# Nanobody edits at the surface of a Rap1a immunity protein

The target is a Rap1a immunity protein domain-containing protein from Comamonas, and the sequence used may be a single domain of it. The binding site spans several strands, with adjoining loops and helices.

Target sequence: MKTFISILMLLACGAVAAQPAPKLNERLLRAALEDSLKDADSAKFKNIRYKPSEVGLWKMCGQVNAKNGYGAYSGFERFIGFAIKNQGEPLQYLVLSIGEAAESLCAKDGLN

Starting nanobody (VHH) sequence: EVQLVESGGGLVQAGGSLRLSCVASGITYSLNNMAWYRQPPGNERDWVATILRDYIMYADSVKGRFTVSRDNAKNTLYLQMNSLEPEDTATYYCWDYPRRIWGQGTLVTVSS

The two are predicted to dock like this:
Amino acid sequence: MKTFISILMLLACGAVAAQPAPKLNERLLRAALEDSLKDADSAKFKNIRYKPSEVGLWKMCGQVNAKNGYGAYSGFERFIGFAIKNQGEPLQYLVLSIGEAAESLCAKDGLN
Amino acid sequence: EVQLVESGGGLVQAGGSLRLSCVASGITYSLNNMAWYRQPPGNERDWVATILRDYIMYADSVKGRFTVSRDNAKNTLYLQMNSLEPEDTATYYCWDYPRRIWGQGTLVTVSS
């Protein structure tokens, strides 16, 4: 009599095992913002939040305030990006957008 | 030196489609972490879409209409743009996150 072994394949959309996001490294985050800010070295951050997307990949939302072309801080703006940490590789940050698009996208994921 | 060259832009009527290409000239490399941005006439550069390995994310304004893909054998990143609207009129740029280089851009004009 044949024994049927039922292999239950669970398709879990977004069911990547939750790994903690890497510890925030503000120096690396400032570097990722160099192409988006007038004075990325002056950048101040608050409310940094993460959502896992894939193994080693976290959607990242936060607020940034940096000096403008007059050397003045003019307020915090929302940004959206990613933290990337692959095994054996250094931590990376990518910044997609600062401002209106980031506000909308971060709010949709409850990361505001 | 590595360069990104966009092509496929042009004049198209509203509701039409275009496919943009971004070809990496130079040595063969992976296009794993790339983005499309656009700059409407007289406006700042806006984020359009990002591809990170298998993860793809779109700006709300283009979601469902635009599709990013890549062909690593051809060192080419694509942007398929469907259901084009006059508000999609812009110079479109590809961006390489690790190398921090922009393409030269390709102009898309969507007429009413």
């Amino acid at each position: 009599m044949k024994t049927f072994i039922s292999i239950l394949m669970l398709l879990a959309c977004g069911a990547v095992a939750a790994q903690p996001a890497p510890k925030l490294n503000e120096r690396l985050l400032r570097a990722a913002l160099e192409d988006s800010l007038k004075d990325a070295d002056s950048a101040k951050f608050k409310n940094i939040r993460y959502k896992p997307s894939e193994v080693g990949l976290w959607k990242m939302c936060g607020q940034v305030n940096a000096k403008n072309g007059y050397g003045a801080y003019s307020g915090f703006e929302r940004f959206i990006g990613f933290a990337i940490k692959n095994q054996g590789e250094p931590l990376q940050y990518l910044v997609l957008s600062i401002g209106e698009a980031a506000e909308s996208l971060c709010a949709k994921d409850g990361l505001n | 030196e590595v360069q990104l060259v966009e092509s496929g832009g042009g004049l198209v009527q509203a509701g039409g489609s275009l496919r943009l290409s971004c070809v990496a000239s130079g040595i063969t490399y992976s296009l794993n972490n790339m983005a499309w941005y656009r700059q409407p006439p007289g406006n700042e550069r806006d984020w359009v879409a990002t591809i990170l390995r298998d993860y793809i994310m779109y700006a709300d304004s283009v979601k469902g209409r635009f599709t990013v893909s890549r062909d690593n054998a051809k060192n080419t990143l694509y942007l398929q743009m469907n259901s084009l609207e006059p508000e999609d009129t812009a110079t479109y740029y590809c961006w390489d996150y690790p190398r921090r280089i922009w393409g030269q851009g390709t102009l898309v004009t969507v007429s009413s």

Residues are numbered sequentially along each chain, not by an antibody scheme. All structures and effects of edits described here are computed, not measured. Each design edits the running best, initially the starting nanobody, and is compared with it.

## CDR2 and the target's strands

The first design makes the edit Y55G in CDR2, where the tyrosine rests on the target's S53, L57 and F82. Once this variant is adopted, the binder is predicted to bind far more loosely. No reliable pose emerges. Glycine leaves no side chain to meet the target and makes the loop more flexible, and either could be responsible.

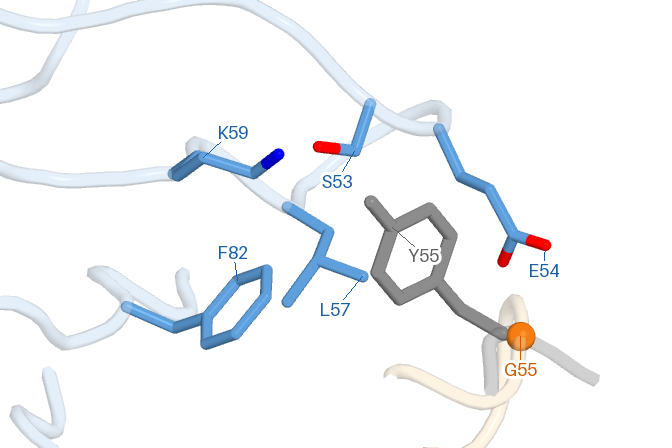
Y55G overlaid on the earlier pose near the target's S53, L57 and F82, with the old side chain gray, the new residue orange and target residues blue. In every panel, a dashed line is a polar contact in that particular model; only those that persist from model to model count as bonds in the text.

The next design is L52D+R100K. The binder's L52 lies against the target's L57, F82 and L94, while R100, in CDR3, forms salt bridges with the target's E34 and D35. The variant is likely to be much looser than the running best, and its placement is uncertain. Burying a carboxylate among hydrophobic residues is usually costly, and lysine bridges two acids less readily than arginine, but the two effects cannot be separated here.

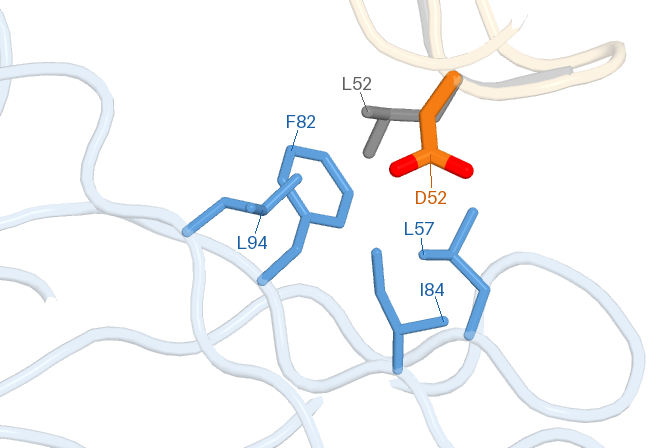
L52D overlaid on the earlier pose beside the target's L57, F82, I84 and L94.

Y55T returns to the tyrosine that covers the target's S53, L57 and F82. Adding this edit should make binding tighter. Threonine keeps the F82 contact, hydrogen-bonds to the target's S53 and E54, and makes a backbone hydrogen bond to E54. The binder's D54 gains a backbone bond to E54 too, although this brings two acids close, and its W47 picks up the target's S97. A short side chain with both a hydroxyl and a methyl group probably suits this partly polar edge. Y55T is carried forward.

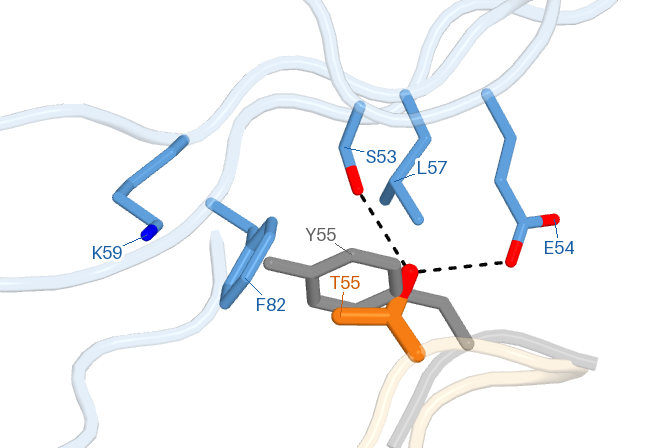
Y55T with the target's S53, E54, L57 and F82.

## CDR3 between L94 and the acidic pair

Y97T+R100K alters two CDR3 residues: Y97, which sits on the target's L94, and R100, which pairs with the target's E34 and D35. With both edits in place, the binder is expected to hold the target much more loosely. The model settles on no dependable pose. Loss of the ring, of the arginine's geometry, or of both could explain this.

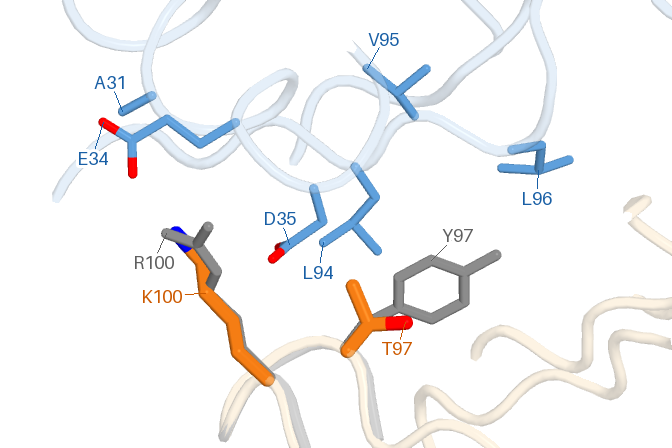
Y97T+R100K overlaid on the earlier pose near the target's E34, D35 and L94.

Y97F removes only the hydroxyl from the ring that touches the target's L94. This variant is likely to be looser than the running best. Phenylalanine retains L94 and also reaches the target's I84, but the binder's W95 leaves the target's D35, and R100 loses both salt bridges. The hydroxyl has no identified partner on the target, so it may instead help to position CDR3.

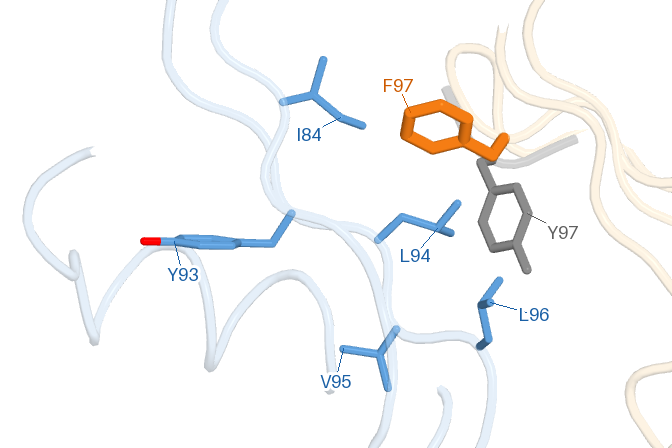
Y97F with the target's I84, L94, V95 and L96.

R100L replaces the arginine that bridges the target's E34 and D35 with a hydrophobic residue. Adding it should make binding far weaker. Leucine finds no lasting contact, and the binder's W95 again parts from D35. As a single edit, it suggests that charge pairing anchors this side of CDR3.

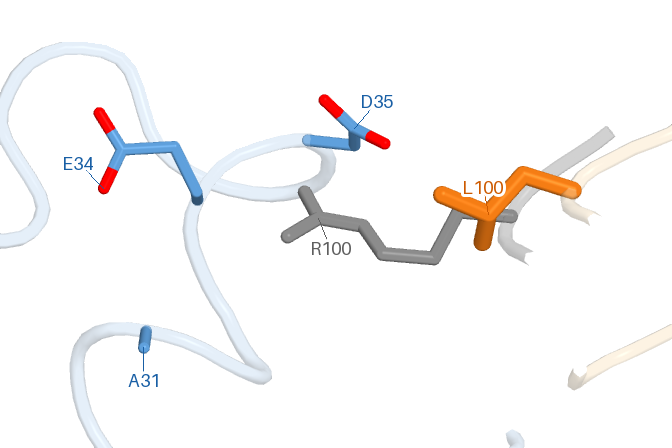
R100L with the target's A31, E34 and D35.

D54T+Y97F combines the hydroxyl removal beside the target's L94 with an edit to the binder's D54, which is backbone-bonded to the target's like-charged E54. Once the pair is adopted, predicted binding is looser. T54 keeps the backbone bond and adds another hydrogen bond to E54. F97 stays on L94, but the binder's W95 loses the target's D35. Relieving the charge repulsion apparently does not offset Y97F, though D54T is not tested alone.

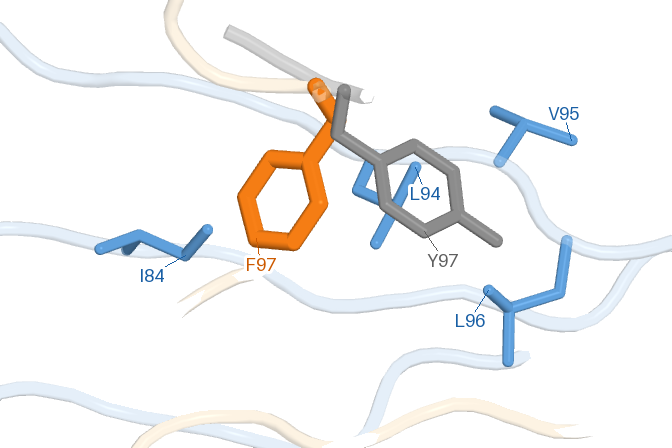
Y97F, from D54T+Y97F, with the target's I84, L94, V95 and L96.

Y97N puts a small amide in place of the ring on the target's L94. The variant is likely to be far looser than the running best. The binder takes a different pose, with N97 hydrogen-bonding to the backbone of the target's L96 and I98 and touching its S97 and I98. These bonds belong to another arrangement and do not seem to compensate for the ring.

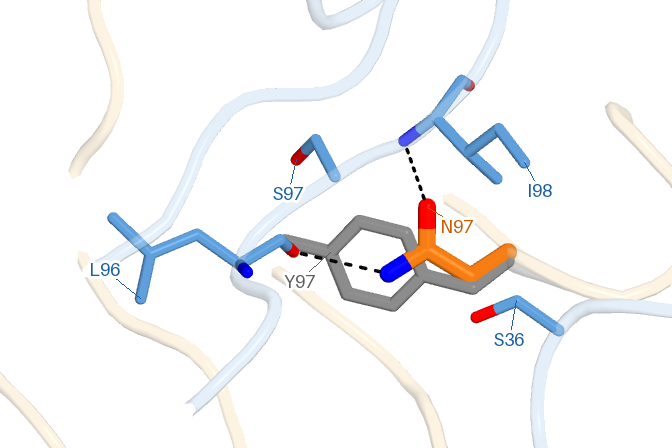
Y97N near the target's L96, S97 and I98, with the old binder overlaid on the new pose.

L52F+Y97S enlarges the leucine on the target's L57, F82 and L94 and shrinks the tyrosine that also touches L94. Adding these edits should weaken binding. The pose again changes: F52 meets the target's A32, L94 and V95, while the binder's S97 only grazes the target's S36 and L96 to I98. Crowding at 52 and lost packing at 97 are both plausible causes.

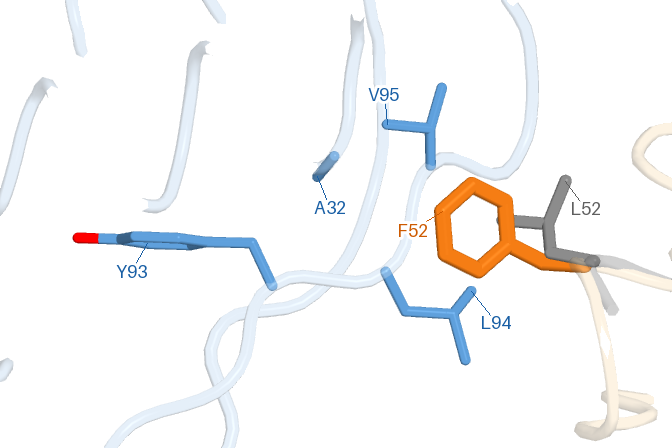
L52F near the target's A32, L94 and V95, with the old binder overlaid on the new pose.

## Side chains around F82 and L94

T55A trims the threonine that hydrogen-bonds to the target's S53 and E54 and touches F82. With alanine there, the binder is predicted to bind much more loosely. A55 merely brushes the target's S53 and L57, and the binder's D54 loses its backbone bond to E54. Small size alone therefore does not explain threonine's advantage. The position seems to need either broad packing, as from tyrosine, or, preferably, threonine's mix of packing and hydrogen bonds.

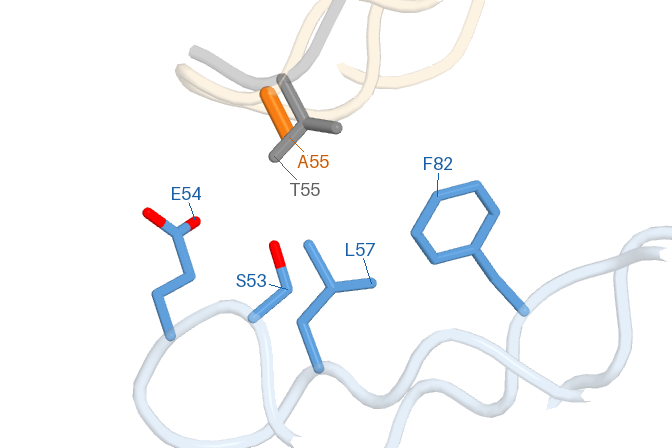
T55A with the target's S53, E54, L57 and F82.

Y97L offers the target's L94 an aliphatic partner in place of the tyrosine. The variant is likely to be much looser than the running best, and no convincing pose is found. Hydrophobicity alone appears insufficient, and the flat ring and its hydroxyl probably both matter.

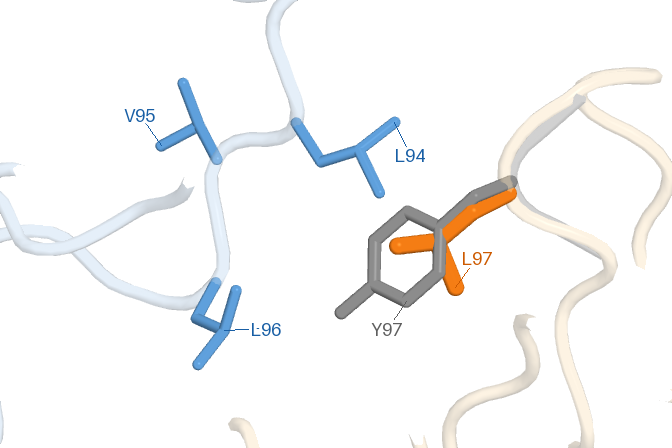
Y97L overlaid on the earlier pose near the target's L94, V95 and L96.

L52V+M57E edits two CDR2 residues. L52 contacts the target's L57, F82 and L94, and M57 lies along the target's K59 and F82. Adding the pair should make binding tighter. Valine keeps all three of leucine's partners. Glutamate retains K59 and F82, reaches the target's L96, and forms a salt bridge with K59. That bridge is an attractive explanation, but neither edit is tested alone. Both are carried forward.

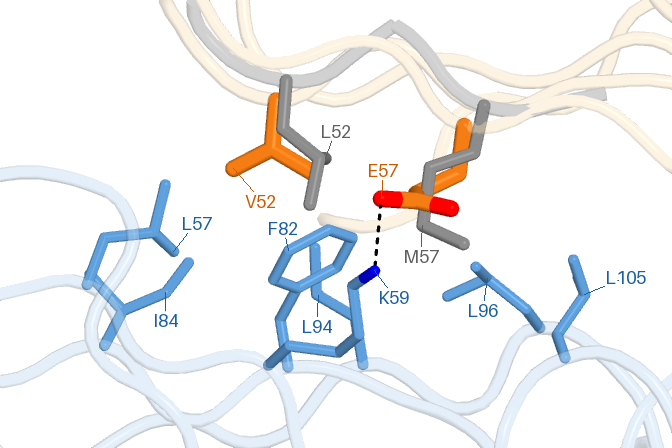
L52V+M57E with the target's L57, K59, F82, L94 and L96.

## The L96 contact and the flanking loops

T50M+V52L enlarges the binder's T50, which touches the target's L96, and restores leucine against the target's L57, F82 and L94. Once these edits are adopted, the binder is expected to bind far more loosely. M50 adds the target's F82 and L52 adds its I84, but the binder's E57 loses L96 and its W47 loses the target's S97. The extra bulk may displace neighbouring contacts.

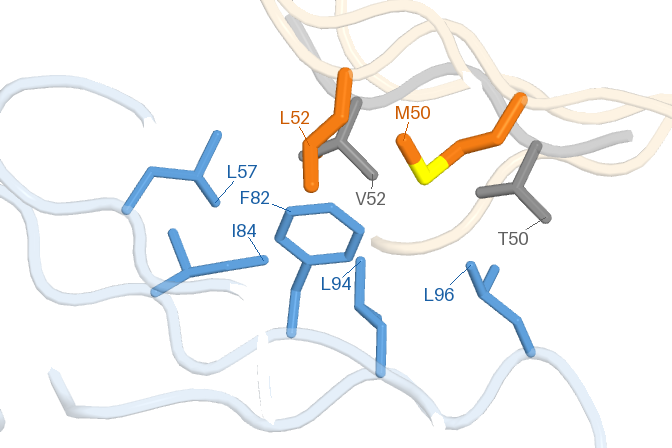
T50M+V52L with the target's L57, F82, I84, L94 and L96.

Y97F+R100L removes both the hydroxyl of the ring on the target's L94 and the charge facing its E34 and D35. The variant is likely to be far looser than the running best. F97 touches the target's I84 and L94, while L100 has no stable partner. The binder's W95 gains L94 and its R53 bonds to the backbone of the target's G56, but the binder's N33 and V52 lose L94, and W47 loses the target's S97. The result agrees with the cost of each edit alone.

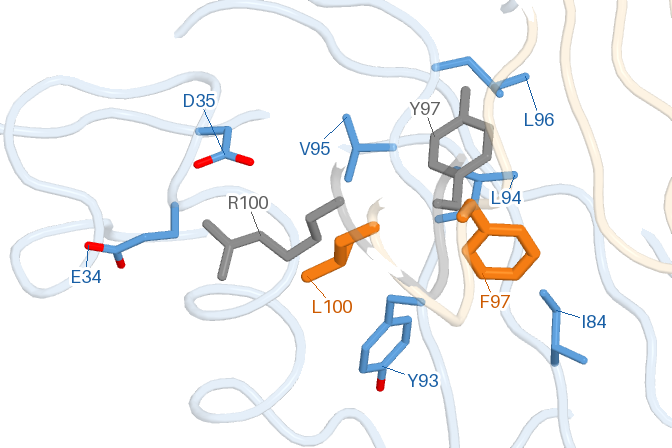
Y97F+R100L with the target's E34, D35, I84 and L94.

T50M alone lengthens the residue on the target's L96 while leaving the binder's V52 in place. Adding it should make binding much weaker. Methionine touches the target's F82 and L96, and the binder's R100 gains a bond to the backbone of the target's A31. However, the binder's E57 loses packing against K59 and L96 and lies near the target's like-charged D109, while W47 loses the target's S97. T50M thus suffices for a large predicted loss, probably through crowding.

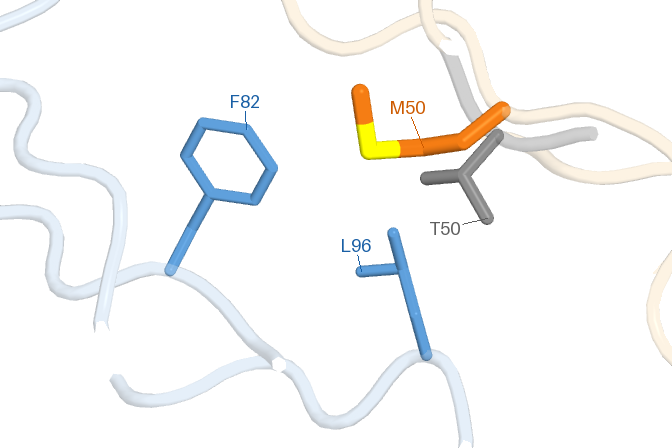
T50M with the target's F82 and L96.

T28N+D54S edits the binder's T28, a CDR1 residue with no persistent target contact, and D54, which is backbone-bonded to the target's E54 despite their like charges. With this variant, the binder is predicted to bind about as before. N28 also stays clear of the target. S54 keeps the backbone bond and adds a hydrogen bond to E54, while the binder's E57 comes close to the target's D109. The contacts do not establish why the more favorable pairing brings no net gain. Neither edit is kept.

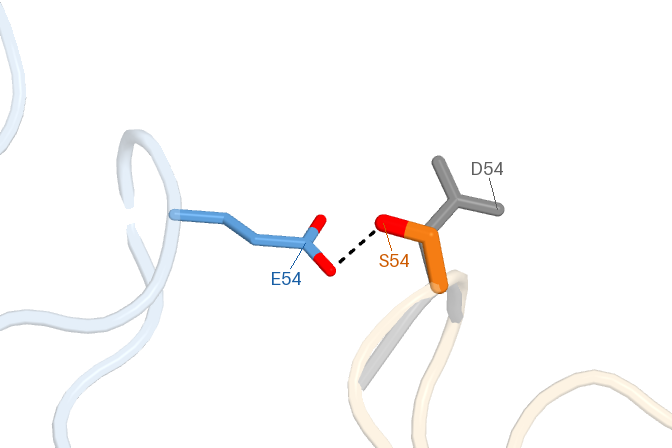
D54S with the target's E54.

## The interface as a whole

The best design overall is L52V+Y55T+M57E, with all three edits in CDR2. It is predicted to bind far more tightly than the starting nanobody, and its interface is modelled with confidence.

Final sequence: EVQLVESGGGLVQAGGSLRLSCVASGITYSLNNMAWYRQPPGNERDWVATIVRDTIEYADSVKGRFTVSRDNAKNTLYLQMNSLEPEDTATYYCWDYPRRIWGQGTLVTVSS

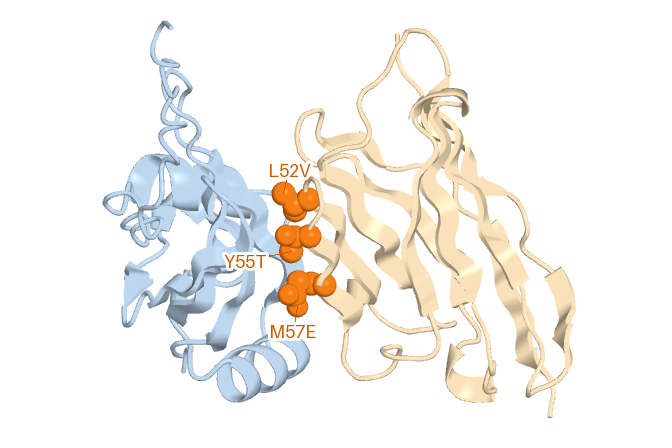
The final complex, with the target pale blue, the binder pale orange and side chains that differ from the start shown as orange spheres.

The predictions favor compact side chains over the target's hydrophobic L57, F82, L94 and L96: threonine at binder position 50 and valine at 52, though leucine also fits at 52. Around this core they favor matched polar groups, with threonine at 55 for the target's S53 and E54, and glutamate at 57, introduced together with V52, for its K59. In CDR3 they favor tyrosine at 97 on the target's L94 and arginine at 100 for its E34 and D35.

Several unedited binder residues also contribute in the model, although their importance is untested. Y37 bonds to the backbone of the target's L96, W47 covers its L96, S97 and L105, R53 engages its E54, V55 and N86, and D60 pairs with its S104 and K108. Binder positions 28 and 54 appear more tolerant of change.

The predictions argue against methionine at binder position 50, glycine or alanine at 55, leucine at 100, and every tested replacement of Y97. Aspartate or phenylalanine at 52 and lysine at 100 are also suspect, but appear only alongside other edits. On this surface, a new contact seems to help little when it unseats existing ones.